The target is a cystatin domain-containing protein from Strongyloidea.

Target sequence: MKALFCFTFLFIVESSTIGRKIKVPNSDHTLQELIYRSALPRSNEQIQDSVWWVPNGDSYQATKVTVLNEGKQYSTYSFQMVLVKSQCDAKFCQVMLAWNENDWSSIEMENYCSRK

Starting minibinder: SAYPISPEDQEYMDMLMDAIRILFTYPGGDTAKLQVKVFREIKKLSPKALRKFLPAARRFVESHNGDYTLEEVEAFVVEFVEKHVNQ

Modelled complex:
């Protein structure tokens, strides 16, 4: 039994990038959509003191872990984003976001933004 | 980025991500939604309380020999946060 589980587990791990932490390029279309459609609007709703935006060309240092559950891919993104407002103020946010790949209704996310 | 982050905020964000890494190194299966929920809970902690959370999370993982369920992780986190949220 232990040998069978090890063999089965190794077989699953050998498929693609499942279960591994993968760097996500800043130009990744899905990451961009997750930021502009979810993380940014949600952060603006939480902060509630101004309209914040993400500067062009910023680095998110994003990573993703994808797992299979009942044949569906679940992904957890972790990234940083800088929020700026019209005056020279910025907040740094650490974001965690989980979803069934390409199911926008399944998005769950939470952020922590700098206090200052 | 053109905007420097304060060392205090960088340390706090690093601790949040370290806590997630510690608690979710060993459990298999779909942990994605629980990781977001744990992040939501531990961000309620002050920097001082979060610094105490890290070694407590390591002890939790070690005492279970890496053999713990997602329900056990959630219970540990909720109990710790409830006890320390006002520190």
């Amino acid at each position: 039994m232990k040998a069978l589980f090890c063999f089965t587990f190794l077989f699953i791990v050998e498929s693609s990038t499942i279960g591994r932490k993968i760097k996500v390029p800043n130009s990744d279309h899905t990451l961009q959509e997750l930021i502009y459609r979810s993380a940014l609007p949600r952060s603006n709703e939480q902060i509630q003191d101004s309209v914040w935006w993400v500067p062009n060309g910023d680095s998110y240092q994003a990573t993703k872990v994808t797992v299979l559950n009942e044949g569906k891919q679940y992904s957890t993104y972790s990234f940083q984003m800088v929020l700026v407002k019209s005056q020279c103020d910025a907040k740094f946010c650490q974001v965690m976001l989980a979803w069934n790949e390409n199911d926008w209704s399944s998005i769950e996310m939470e952020n922590y933004c700098s206090r200052k | 980025s053109a905007y420097p982050i304060s060392p205090e905020d960088q340390e706090y964000m690093d601790m949040l991500m370290d806590a997630i890494r510690i608690l979710f190194t060993y459990p298999g299966g779909d942990t994605a939604k629980l990781q977001v929920k744990v992040f939501r809970e531990i961000k309620k902690l002050s920097p001082k309380a979060l610094r105490k959370f890290l070694p407590a999370a390591r002890r939790f993982v070690e005492s279970h020999n890496g053999d713990y369920t997602l329900e056990e992780v959630e219970a540990f986190v909720v109990e710790f946060v409830e006890k320390h949220v006002n520190q």

All structures and effects on binding described here are computed estimates, untested by experiment.

## Mutant 1: the N-terminal loop

What does Y3L do to the starting binder? It is predicted to weaken binding. Tyr3 lies against the target's Val82, Val84, Ala90 and Phe92, whereas leucine only grazes Cys88, Ala90 and Phe92. The smaller side chain probably cannot span this hydrophobic patch.

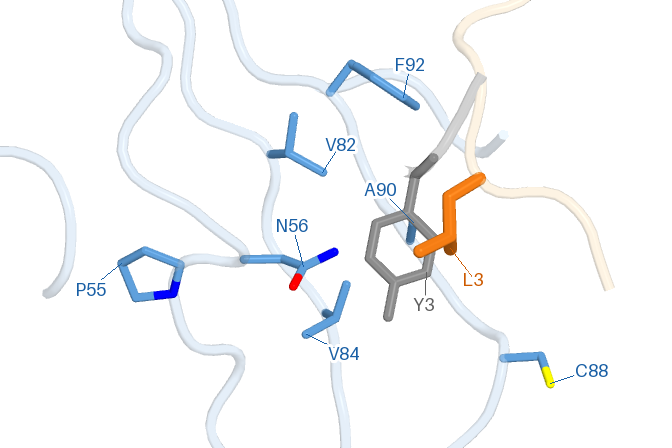
Y3L near target Val82, Val84, Ala90 and Phe92, with the old side chain gray, the new one orange and target residues blue. In every panel, a dashed line is a polar contact in that particular model; only those that persist from model to model count as bonds in the text.

## Mutant 2: two aspartates

How does D9F/D30P fare? It ranks far lower than the start. Originally, Asp9 in helix 1 touches target Ser114, while Asp30, in a loop, hydrogen-bonds to target Asn69 and meets Tyr74. Neither replacement has a polar side chain, but the mutant cannot be placed reliably, and either edit could be responsible.

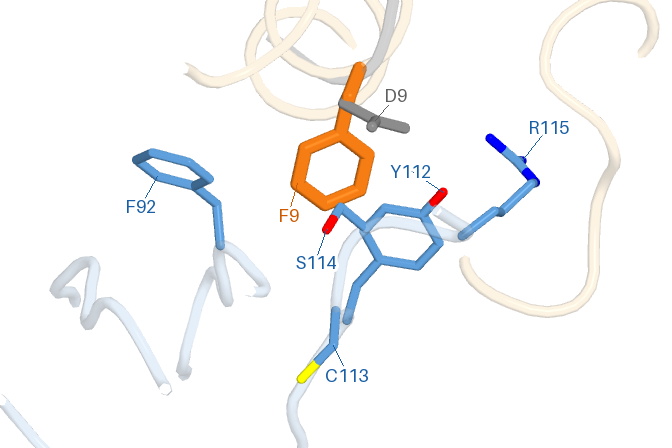
D9F overlaid on the earlier pose, near target Tyr112 and Ser114.

## Mutant 3: a loop and helix 2

What about D30N/F39I? The pair is computed to be very unfavorable, leaving the binding mode uncertain. Asparagine could still hydrogen-bond to target Asn69, though it lacks Asp30's charge. Isoleucine removes the Phe39 ring, which covers target Gln94, Met96, Glu110, Asn111 and Tyr112. That may be the greater loss, but the pair cannot show it.

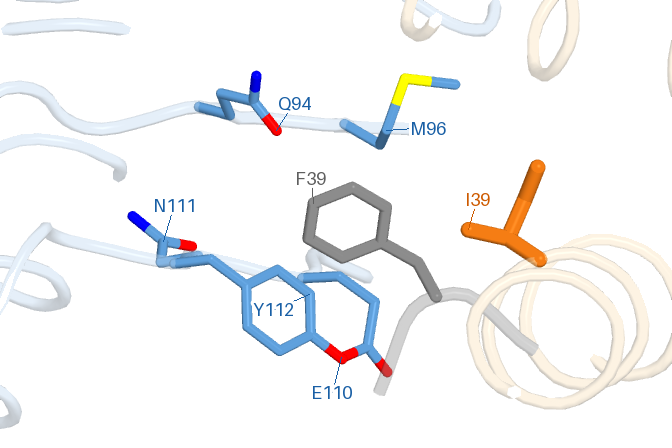
F39I near target Gln94, Met96 and Tyr112.

## Mutant 4: position 40

What follows from R40Y? Predicted binding weakens sharply, and no dependable pose emerges. Arg40 in helix 2 forms a salt bridge with target Glu110, which neutral tyrosine cannot reproduce. Charge pairing probably matters here.

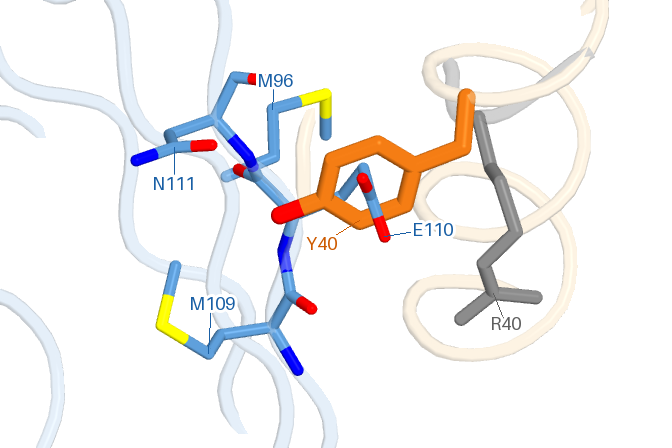
R40Y overlaid on the earlier pose, near target Glu110.

## Mutant 5: position 17

How does M17H compare? It is predicted to be very harmful. Met17 in helix 1 rests against target Gln94 and Met96. A rigid, polar ring may fit there less well than flexible methionine, although the mutant's placement is too uncertain to tell.

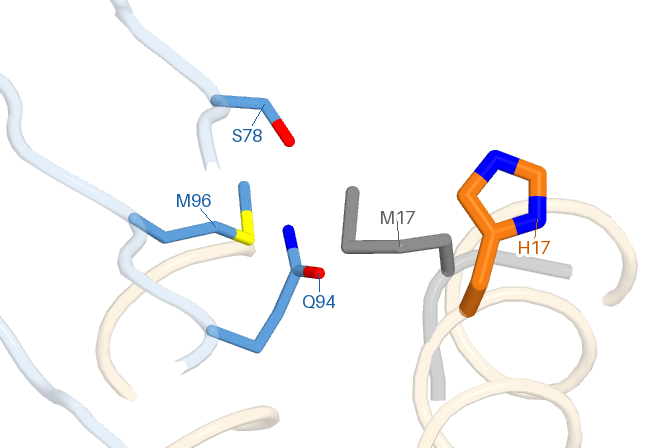
M17H near target Ser78, Gln94 and Met96.

## Mutant 6: charges on helix 1

What happens with D9E/R21E? This mutant ranks higher and replaces the start as the running best. The longer Glu9 keeps its contact with target Ser114 and adds a hydrogen bond to Tyr112. Binder Arg21 had no consistent partner, but Glu21 forms a salt bridge with the target's Lys21. Offering that lysine an opposite charge plausibly helps, though neither edit is tested alone.

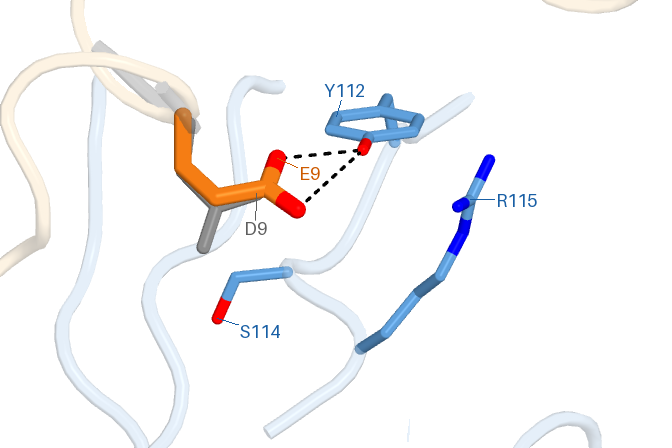
D9E near target Tyr112, Ser114 and Arg115.

## Mutant 7: position 43

What is the effect of K43W? It is computed to be strongly unfavorable, with no trustworthy pose. Lys43 in helix 2 forms a salt bridge with target Glu110 and a hydrogen bond to the backbone of Asn111. Bulky, uncharged tryptophan is unlikely to reproduce that arrangement.

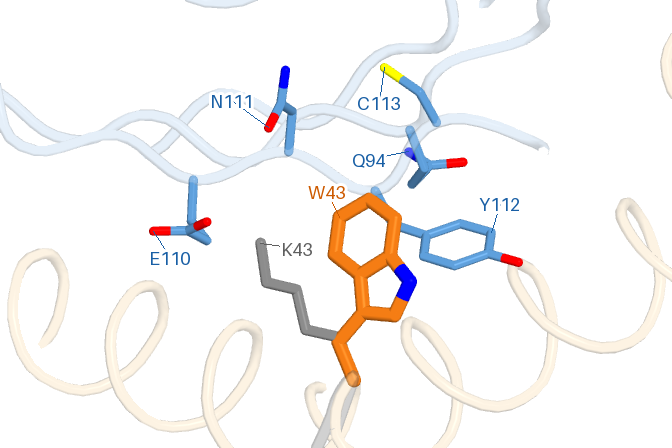
K43W overlaid on the earlier pose, near target Glu110, Asn111 and Tyr112.

## Mutant 8: a ring on each helix

How does M13W/K43H rank? It falls far below the running best. Met13 sat among target Phe92, Gln94, Tyr112 and Ser114. Trp13 instead meets Ser78, Phe79, Gln80 and Gln94, hydrogen-bonding to Gln80. His43 gives up the lysine's bonds to target Glu110 and Asn111, hydrogen-bonding to Gln94 and touching Tyr112.

The whole binder shifts, and its Glu9 and Tyr12 lose their hold on target Tyr112. The new contacts apparently do not make up for the old.

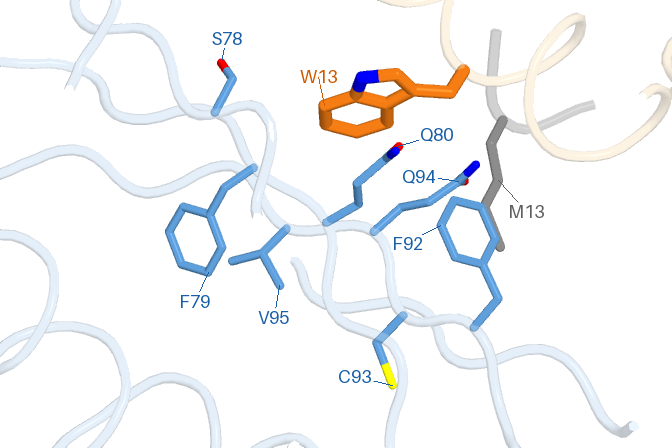
M13W near target Ser78, Gln80, Phe92 and Gln94.

## Mutant 9: positions 4, 9 and 16

What does P4E/E9D/L16I bring? It is predicted to strengthen binding and becomes the running best. Glu4, like the loop proline it replaces, only brushes target Phe92. Ile16 in helix 1 keeps leucine's contact with target Tyr112, while the restored Asp9 still touches Ser114 but loses the Tyr112 hydrogen bond. Binder Gln35 trades its contact with target Met96 for a hydrogen bond to Thr76.

These contacts do not clearly explain the gain, but the hydrogen bond from position 9 appears dispensable.

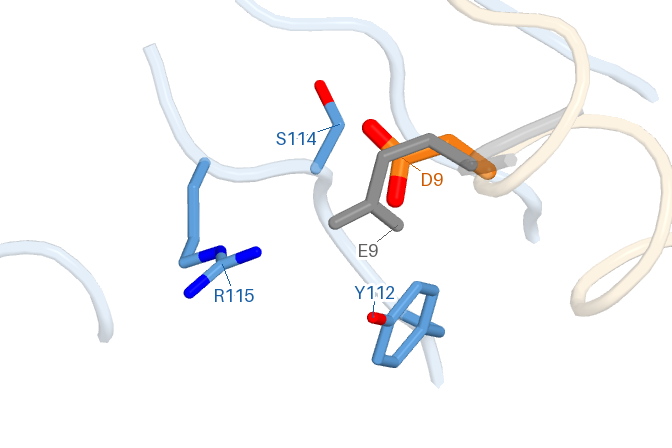
E9D near target Tyr112, Ser114 and Arg115.

## Mutant 10: position 39

What does F39T do? It is predicted to weaken binding greatly, and the binder cannot be positioned with confidence. Threonine is much smaller and more polar than the ring that spans the target surface from Met96 to Tyr112. This single edit suggests that the ring's broad coverage matters, consistent with the earlier mutant containing F39I.

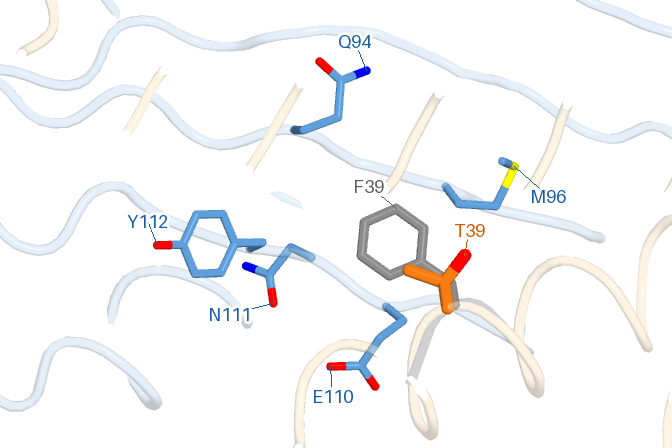
F39T near target Gln94, Met96 and Tyr112.

## Mutant 11: positions 5, 20 and 43

Where does I5K/I20L/K43W land? It ranks much lower, without a reliable pose. Loop residue Ile5 had touched target Phe92, and Ile20 in helix 1 had touched target Met96. The edits add charge to the first contact and reshape the second. Since K43W alone is already predicted to be very harmful, little can be learned about its companions.

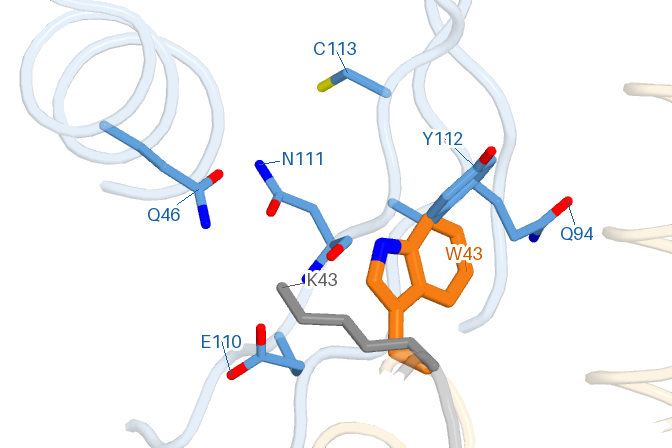
K43W overlaid on the earlier pose, near target Glu110, Asn111 and Tyr112.

## Mutant 12: early in helix 1

What comes of Q10P/Y12L? The computed effect is very unfavorable, and the pose is unresolved. Gln10 only skims target Gln80, but proline could disrupt the helix itself. Leucine removes the Tyr12 ring that lies against target Tyr112. Either could account for the drop.

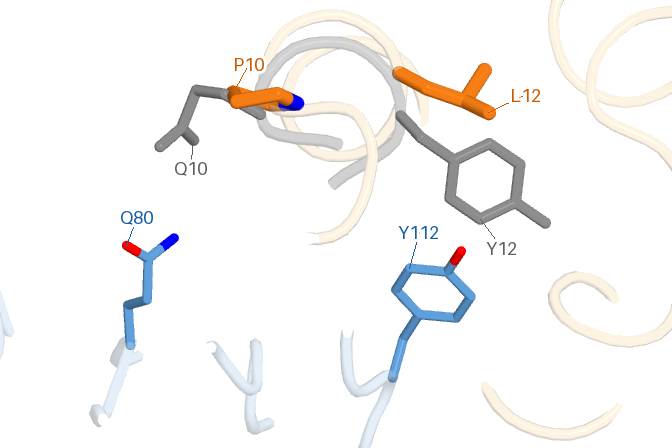
Q10P/Y12L overlaid on the earlier pose, near target Gln80 and Tyr112.

## Mutant 13: two isoleucines

How does E21I/K43I perform? It is predicted to be harmful. Ile21 touches target Lys21 and Val65, and Ile43 touches target Gln94 and Tyr112, but the salt bridges to Lys21 and Glu110 are gone. The binder shifts, separating its Tyr3 from target Val84 and its Tyr12 from target Tyr112. Nonpolar contact seems a poor substitute for at least one of these charge pairs.

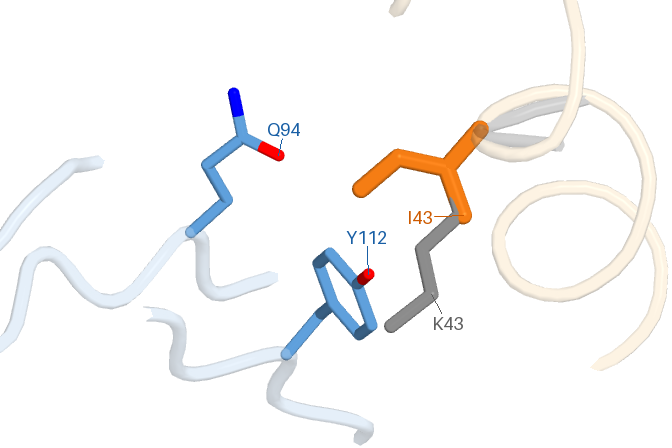
K43I near target Gln94 and Tyr112, with the old binder overlaid on the new pose.

## Mutant 14: position 4

What does E4D change? It is predicted to be harmless, ranking about level with the running best, which stays in place. Glu4 hardly reaches target Phe92, and the shorter Asp4 has no regular partner. Small gains elsewhere, including a hydrogen bond from Asp9 to target Tyr112, bring no clear benefit. Side-chain length probably matters little at this peripheral spot.

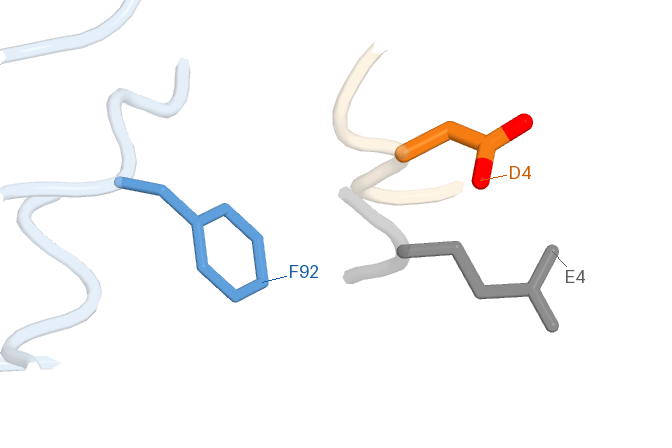
E4D near target Phe92.

## Mutant 15: an amide in helix 2

What results from K43N? Predicted binding is much weaker. Asn43 keeps the hydrogen bond to the target's Asn111 backbone and touches Tyr112, but loses the Glu110 salt bridge. Binder Gln35 also loses its bond to target Thr76. Every replacement tried for Lys43 gives up its full positive charge and appears in a lower-ranked mutant, suggesting that the charge is what counts.

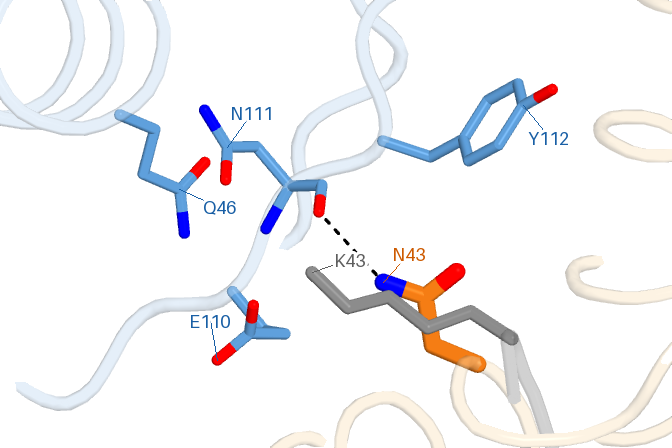
K43N near target Glu110, Asn111 and Tyr112.

## Mutant 16: position 33

How does K33F fare? It is computed to be favorable and is carried forward as the running best. Lys33 in helix 2 touched only target Glu108, without a salt bridge. Phe33 keeps that contact and adds Tyr74, Ala98 and Trp99, so the ring probably benefits from covering a largely nonpolar patch. Binder Pro27 also gains contact with target Gly19, while Gln35 now touches target Thr76 without a hydrogen bond.

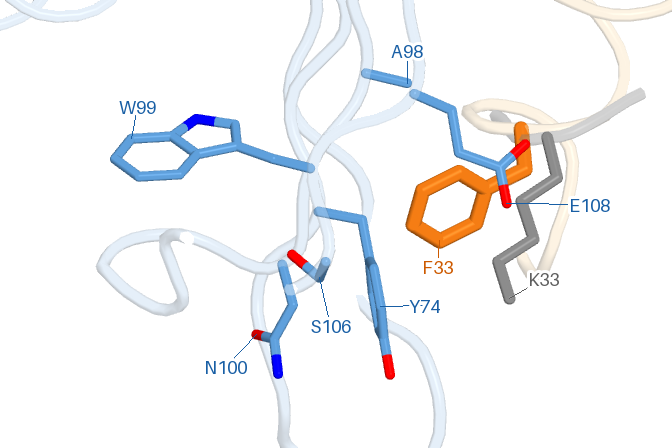
K33F near target Tyr74, Ala98, Trp99 and Glu108.

## Mutant 17: positions 5, 33 and 40

What is the outcome of I5W/F33H/R40A? It ranks far below the running best. Trp5 extends beyond target Phe92 to Cys93, Tyr112 and Ser114, but binder Tyr3 and Met13 lose contact with Phe92, and Asp9 with Ser114. His33 keeps phenylalanine's neighbors and adds a hydrogen bond to the target's Ser106 backbone. Ala40 still touches target Glu110 but cannot form a salt bridge.

The lost charge pair would fit the R40Y result, although crowding by Trp5 or the polarity of His33 may also contribute.

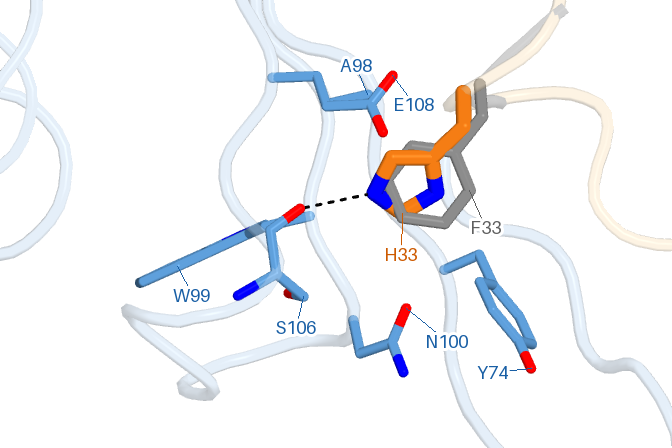
F33H near target Tyr74, Trp99, Ser106 and Glu108.

## What the predictions favor

The best design overall is mutant 16, which carries P4E/L16I/R21E/K33F, with position 9 back at aspartate. It ranks far higher than the start, and its interface is modeled with confidence.

Final minibinder: SAYEISPEDQEYMDMIMDAIEILFTYPGGDTAFLQVKVFREIKKLSPKALRKFLPAARRFVESHNGDYTLEEVEAFVVEFVEKHVNQ

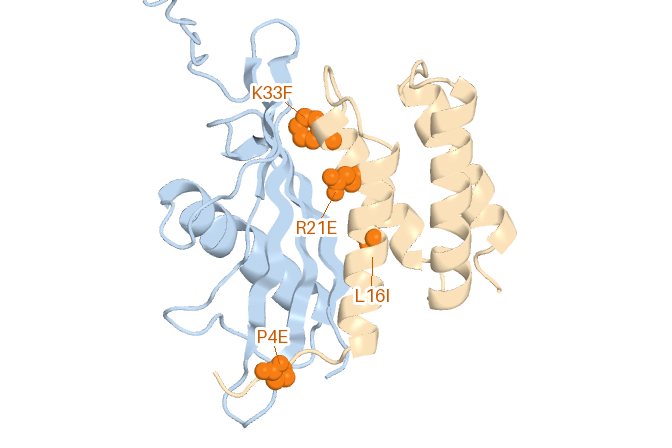
The final complex, with the target pale blue, the binder pale orange and side chains that differ from the start as orange spheres.

The predictions favor aromatic rings at three binder positions: Tyr3 over target Val82, Val84, Ala90 and Phe92; Phe33 against target Tyr74, Ala98 and Trp99; and Phe39 across target Gln94, Met96 and Tyr112. Flexible, nonpolar Met17 suits the surface at target Gln94 and Met96. Binder Met13 and Val36 also make broad contact, though neither is tested alone.

Charge is favored where it has a partner: binder Arg40 and Lys43 at target Glu110 and, less certainly, binder Glu21 at target Lys21. Positions 4 and 9 appear to accept either acidic residue.

The predictions argue against shrinking the rings at binder positions 3 and 39, placing histidine at 17, or removing the positive charge at 40 or 43. Extra contacts do not appear worth having when they come at the cost of the salt bridges to target Glu110.